Student: The target is the small subunit of bacterial exodeoxyribonuclease 7: MATKKPENMSFEATIEELDNLVDQLENGDLALDDALKKFERGIALARASQAKLTEAEQRVSILLSDSDDAPLSDFSTLAE

The starting binder is an antibody Fv: VH: QVQLQESGPGLVKPSQTLSLTCSFSGFSLADLLRGFGWIRQPSGKGLEWLAYIWWLAGPRYNPSLKSRLTISKDTSKNQVSLKITSVTAADTAVYFCARHLFIRTDYWGQGTLVTVSS VL: DIQMTQSTSSLSASVGDRVTITCRASQRISNRLAWYQQKPGKAVKLLIYYASKLQSGVPSRFSGSGSGTDYTLTISSLQQEDFATYFCQQHSGGTLTFGQGTKLEIK

Predicted starting complex, target first:
Amino acid sequence: MATKKPENMSFEATIEELDNLVDQLENGDLALDDALKKFERGIALARASQAKLTEAEQRVSILLSDSDDAPLSDFSTLAE
Amino acid sequence: QVQLQESGPGLVKPSQTLSLTCSFSGFSLADLLRGFGWIRQPSGKGLEWLAYIWWLAGPRYNPSLKSRLTISKDTSKNQVSLKITSVTAADTAVYFCARHLFIRTDYWGQGTLVTVSS
Amino acid sequence: DIQMTQSTSSLSASVGDRVTITCRASQRISNRLAWYQQKPGKAVKLLIYYASKLQSGVPSRFSGSGSGTDYTLTISSLQQEDFATYFCQQHSGGTLTFGQGTKLEIK
């Protein structure tokens, strides 16, 4: 298996793979077993993507809260 | 193919809460892996992303507006709703419901005008 | 946050012209950019995603290019139905920001 676990991928990689998977599910003539595997991976990718953004927001909020001079920013950009 | 229809109040007074609903038809299995959300456009101005919600994951908000926004879904009605609290004239815009997949926003509703006026 | 600048707010051209519309990001966005077309009274239409990929159903006269911070939308031979406002949009870092738009008008 060359496929990385979503939790070990970058945020950008997870959304790129998710986009490709959704396209394959919508447009492809997939056998049932292949479609189920892709859907299961799609769920994992979507949830990993959300988790990575939440973690990045928490890290940014913590770093900015140590500075009284800077406004707290809801910054969802990830370092990847 | 999914179809999106916005519903909103038309007119809202300042300091009130603006509520919007997006109704879907043609919702597919692949759409469970997608997000749905809201983008607005003030008259003669650019587009501003507000929020989206991944159907099987969770919400994301524009950080500059996050304190005023709540997005939610209703799976039994195939709906996504947005609330914007404490509105001002700056919130007057056409509000679009849209289907998101981060890399692309591939379906947009026709939009609904909301005017904030005393 | 990443700001998207479309330095030209309005552009005049004739049917048959080759038109380019530019968009600049305030920092590197690694091709995480889409182009949209907006006409009055119509739903916004996705044209290009991931800087250069053509959305299904979009005519091949539309193309996207660029990298880093500088991106372009090209219409190789302008048609009457292409007069519209064009927006770029980035999605780097899980937020979406749009350029202010370029209105393409008949000359």

How does it sit on the target?

Tutor: It lies across a helical surface. With each chain numbered sequentially, heavy L33 rests against target V22, F39, G42 and I43, while heavy L101, F102 and I103 cover a hydrophobic stretch around target I15 and L18. Acidic residues border these patches, and heavy R34, R60 and R104 form salt bridges with target E26, E57 and D19, respectively. Every structure and binding effect here is a computational prediction, not a measurement.

Student: Would light Y49N tighten or loosen the grip on the target?

Tutor: Loosen it greatly, the prediction says. Light Y49, a framework residue, only grazes target D19, yet with asparagine the antibody has no reliable placement. So faint a contact doesn't explain the loss; the ring may support the neighboring loops.

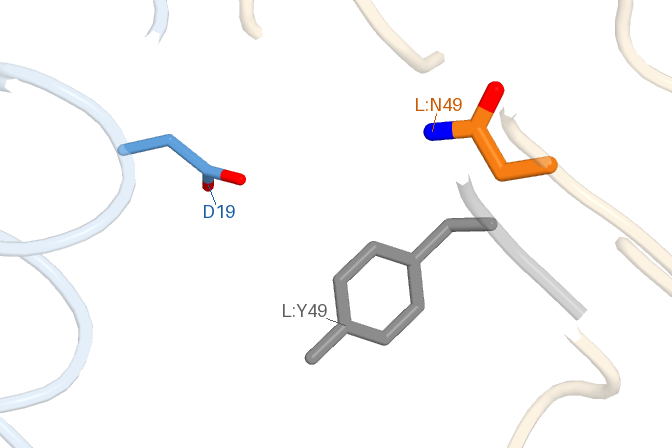
Light Y49N near target D19, with the old side chain gray, the new one orange and the target blue. Here and below, any dashes link polar atoms that lie close in one sampled model; the discussion ignores those that don't recur across predictions.

Student: I need a binder at least as good as the reference, our best design so far. Does heavy L33F clear that bar?

Tutor: No, it is predicted to fall far short. The CDR-H1 leucine fits among target V22, F39, G42 and I43, whereas the variant yields no dependable pose. Phenylalanine is also hydrophobic, so its size or shape is the likely problem.

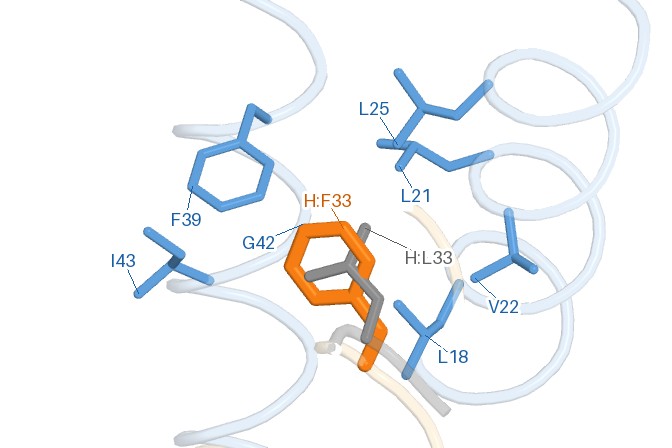
Heavy L33F among target residues including V22, F39, G42 and I43.

Student: Is heavy F102L + light G93N likely to hurt the interaction?

Tutor: Yes, the prediction is that it hurts. In CDR-H3, heavy F102 contacts target F11, I15 and L53, while leucine meets I15, L18 and S49. Light position 93 makes only glancing contacts either way. The antibody shifts, gaining some packing but losing other contacts, including heavy L56's backbone hydrogen bond to target R47. Neither mutation can be blamed alone.

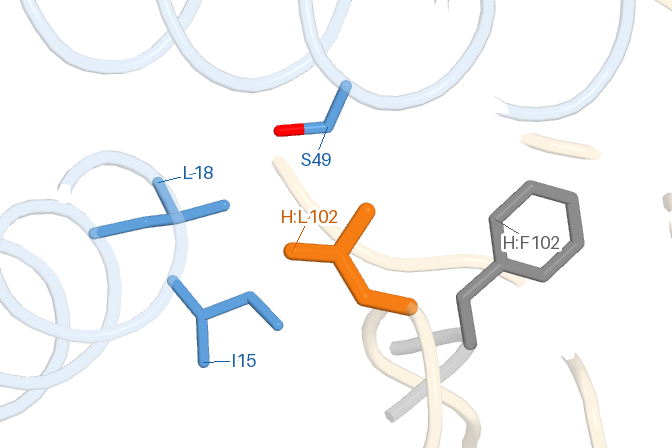
Heavy F102L with target I15, L18 and S49, the old binder superimposed on the new pose.

Student: True or false: light Y49R would outperform the reference.

Tutor: False, it is expected to underperform. Where tyrosine brushes target D19, arginine forms salt bridges with D19 and D23. Those look favorable, so the contacts don't explain the decline. Since asparagine also fares badly, the tyrosine may have a structural role.

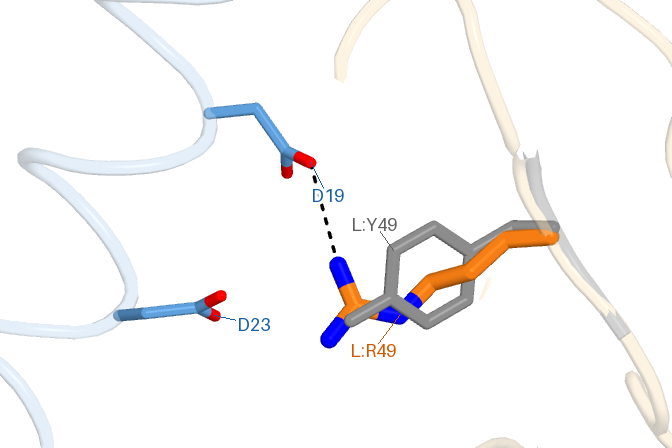
Light Y49R beside target D19 and D23.

Student: Describe the binding consequence of heavy L32K.

Tutor: Improvement, as modelled. Both side chains lie against target F39 from CDR-H1, though the pose shifts. Lysine's carbon chain can preserve packing while its charged tip reaches water, which may suit this spot. This variant becomes the reference.

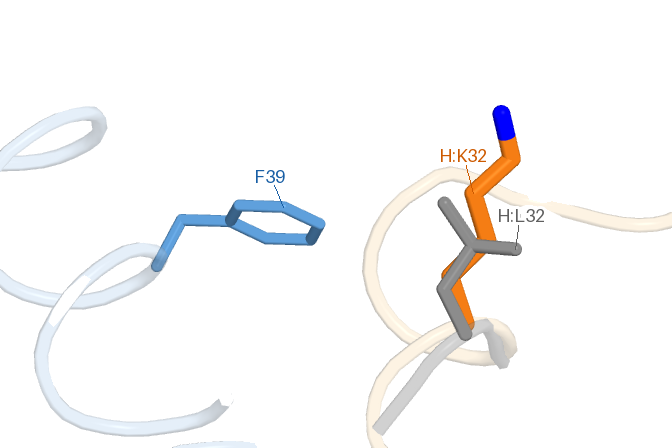
Heavy L32K beside target F39.

Student: Explain how heavy I103F changes binding.

Tutor: It sharply erodes predicted binding. The CDR-H3 isoleucine contacts target I15, E16 and D19. Phenylalanine keeps those and adds E12, but heavy L56 loses its hydrogen bond to target R47. The larger ring may disturb the fit elsewhere, even while touching more of the target.

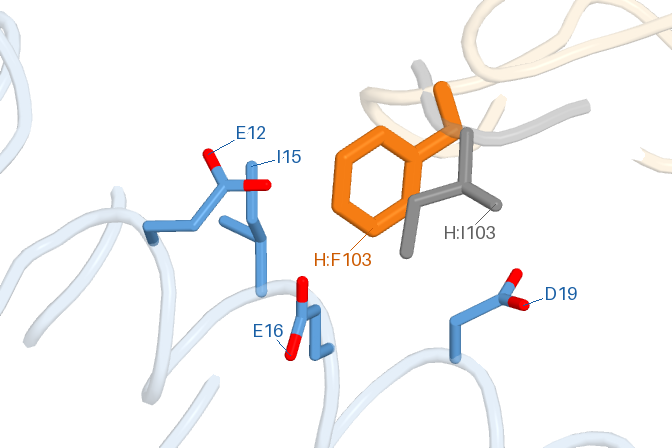
Heavy I103F with target E12, I15, E16 and D19.

Student: Would heavy L56V tighten or loosen the grip?

Tutor: Tighten it, by the computation. In CDR-H2, valine retains both the packing against target I43 and the backbone hydrogen bond to R47. The contacts offer no explanation, though a shorter, less flexible side chain might settle more easily. The reference now carries heavy L32K + L56V.

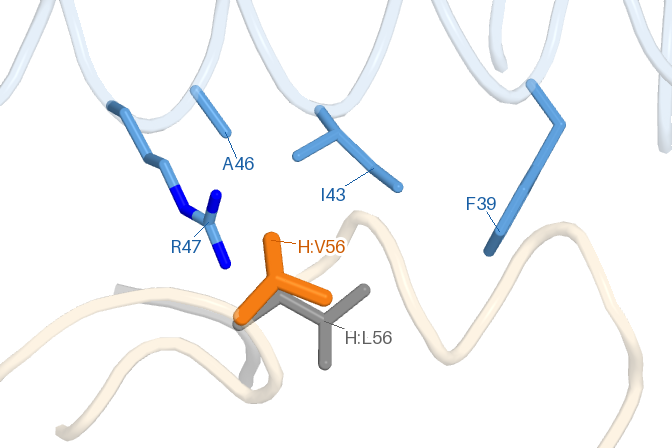
Heavy L56V with target F39, I43, A46 and R47.

Student: Does light S92I clear the bar set by that reference?

Tutor: Yes, it roughly matches it in predicted binding. The CDR-L3 serine has no consistent partner, and isoleucine merely skims target F75, probably burying too little surface to matter. The mutation is not kept.

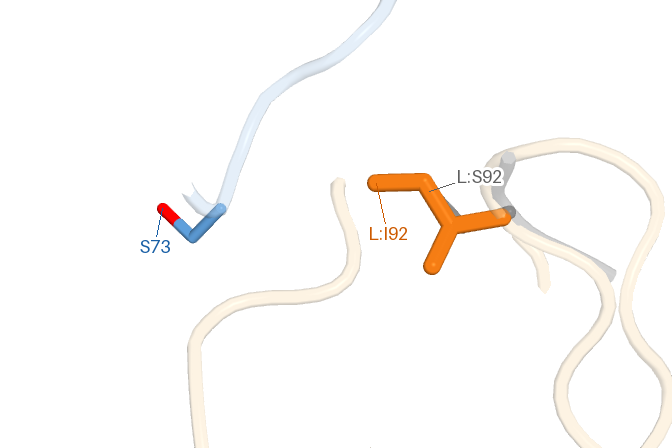
Light S92I with target S73.

Student: Is light Y50K + G93W likely to hurt the interaction?

Tutor: No, it is predicted to help. In CDR-L2, tyrosine's hydrogen bond to target E16 gives way to a lysine salt bridge. In CDR-L3, glycine hardly reaches target L53, while tryptophan rests on A56. Charge pairing, added hydrophobic contact or both could be responsible. Both mutations join the reference.

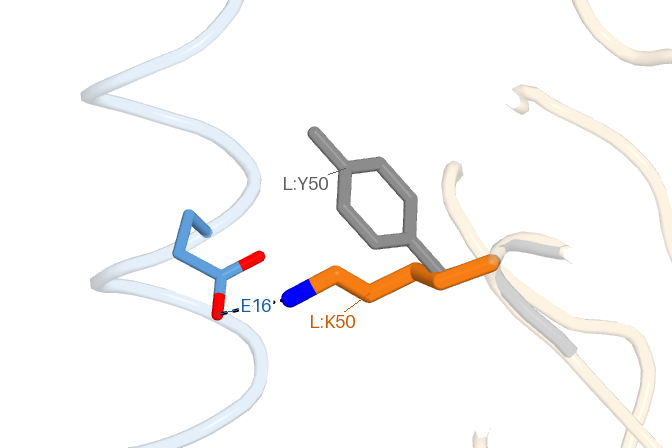
Light Y50K beside target E16.

Student: True or false: heavy G58Q would outperform the reference.

Tutor: False, it underperforms in the prediction. This CDR-H2 position makes a backbone hydrogen bond to target Q50 with either residue, so the contact doesn't account for it. Glycine can adopt backbone angles that strain other residues, and the loop may need that freedom.

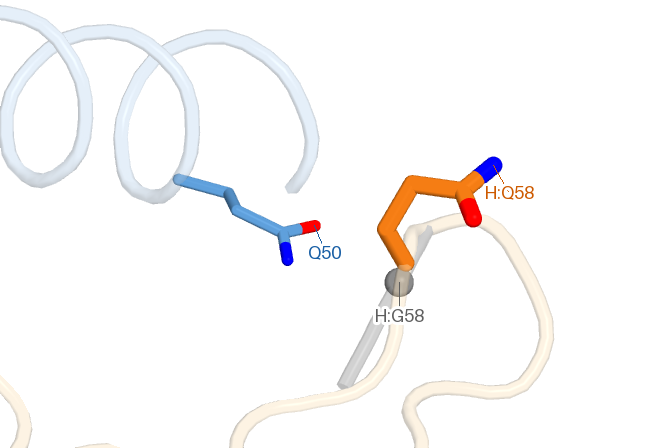
Heavy G58Q beside target Q50.

Student: What is the binding consequence of light R32I?

Tutor: None, to judge by the prediction. The CDR-L1 arginine packs against target E12 and forms a salt bridge with it, while isoleucine just brushes I15. New packing elsewhere, including light H91 on target F11 and light W93 on target L53, may offset the loss. The reference keeps arginine.

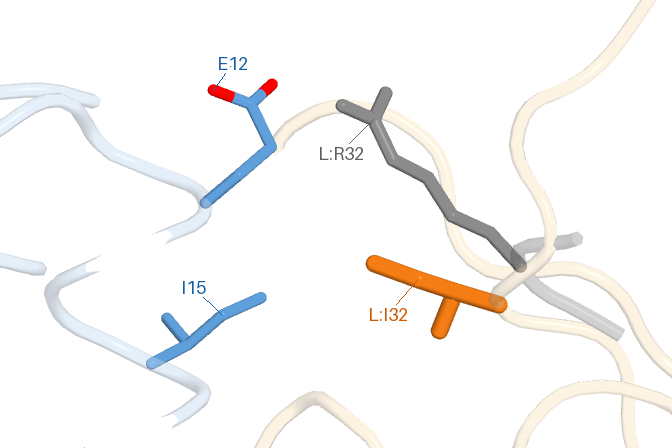
Light R32I with target E12 and I15.

Student: Briefly, how does heavy G58S change binding?

Tutor: It erodes computed binding. The backbone bond to target Q50 survives, and heavy W54 even gains contact with target L18 and A46. That small serine loses ground as well as glutamine strengthens the inference that this loop prefers glycine.

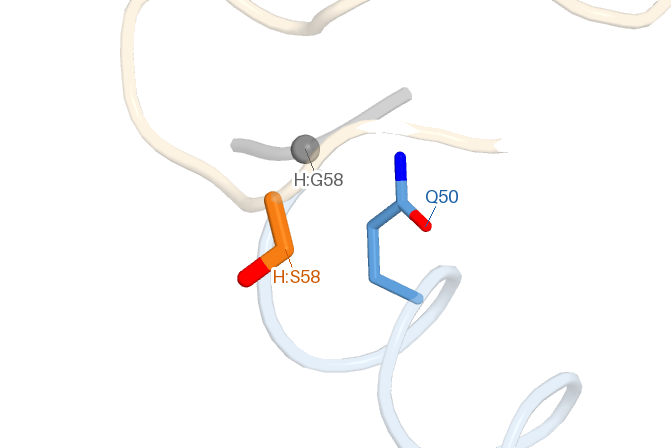
Heavy G58S beside target Q50.

Student: Would heavy K32S + light K50Y tighten or loosen the grip?

Tutor: Loosen it severely, as modelled. The variant gives up the lysine lying on target F39 and the one paired with target E16, and no trustworthy pose emerges. Earlier references dock with light Y50, which casts suspicion on the serine, but this variant doesn't separate the two effects.

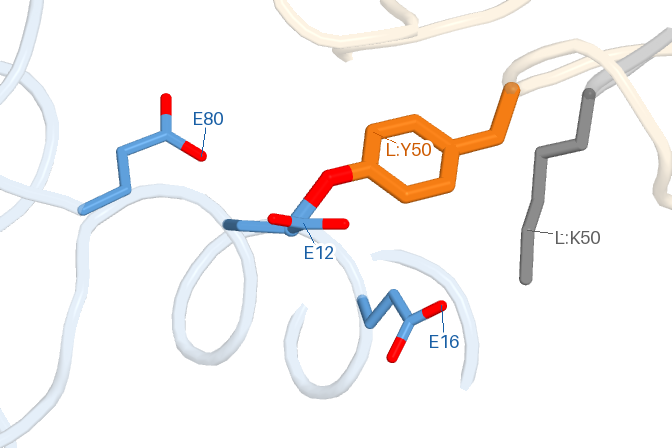
Light K50Y with target E12, E16 and E80.

Student: Is heavy R34P at least as good as the reference?

Tutor: No, its predicted binding falls far short. Arginine lies against target V22 and pairs with E26; with proline, the antibody's placement becomes uncertain. Proline removes the charge and constrains the backbone, so it may also distort CDR-H1 right beside heavy L33.

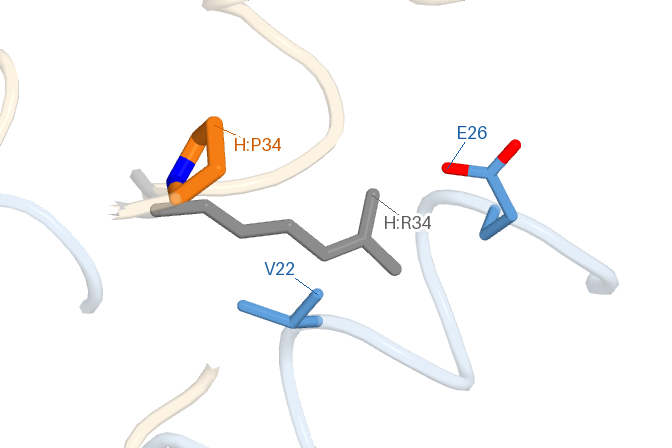
Heavy R34P with target V22 and E26, the variant superimposed on the earlier design's pose.

Student: Is heavy R104A likely to hurt the interaction?

Tutor: Yes, it is expected to. In the reference, this CDR-H3 arginine bridges target D19 and D23, whereas alanine makes no lasting contact. Heavy I103 also loses its packing on target I15. Light K50 picks up a salt bridge to target D19, apparently without making up the difference.

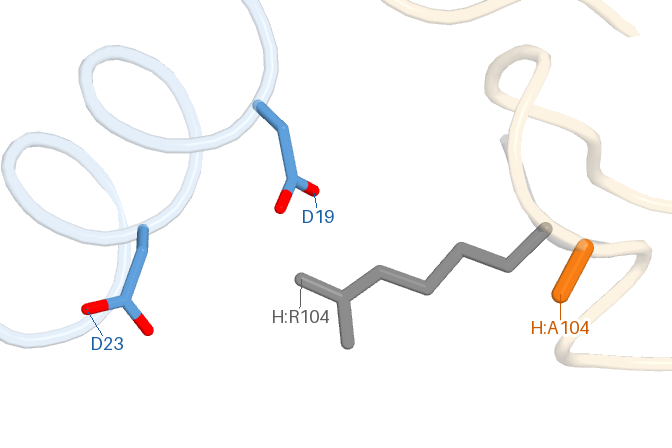
Heavy R104A with target D19 and D23.

Student: Which design comes out best overall?

Tutor: The one carrying heavy L32K + L56V and light Y50K + G93W, predicted to bind far better than the start, with a confidently modelled interface: VH: QVQLQESGPGLVKPSQTLSLTCSFSGFSLADKLRGFGWIRQPSGKGLEWLAYIWWVAGPRYNPSLKSRLTISKDTSKNQVSLKITSVTAADTAVYFCARHLFIRTDYWGQGTLVTVSS VL: DIQMTQSTSSLSASVGDRVTITCRASQRISNRLAWYQQKPGKAVKLLIYKASKLQSGVPSRFSGSGSGTDYTLTISSLQQEDFATYFCQQHSWGTLTFGQGTKLEIK

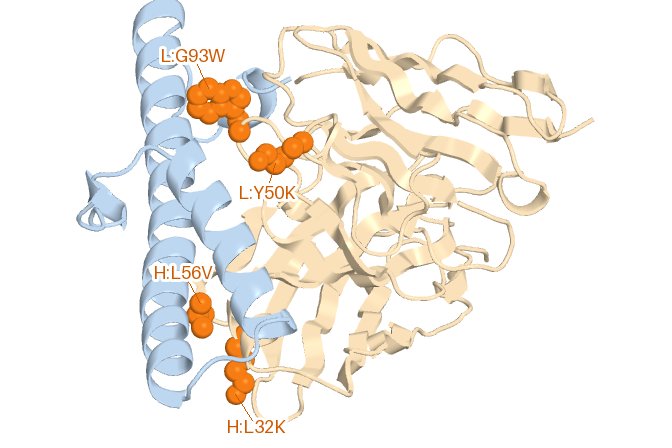
The final complex, with the target pale blue, the binder pale orange and side chains that differ from the start as orange spheres.

Student: What does this target want from a binder?

Tutor: The predictions favor closely fitted hydrophobic side chains on its helices: leucine at heavy 33 against target V22, F39 and I43, valine at heavy 56 against target I43, and heavy L101, F102 and I103 around target I15 and L18. Lysine does better than leucine at heavy 32, beside target F39.

Along the acidic border they favor positive partners, especially heavy R34 for target E26 and heavy R104 for target D19 and D23. Light K50 at target E16 and light W93 at target A56 are favored as a pair, while light 32 and 92 each tolerate isoleucine.

They argue against phenylalanine at heavy 33 or 103, proline at heavy 34, alanine at heavy 104, and replacing heavy G58 or light Y49, even when the replacement adds contacts or salt bridges.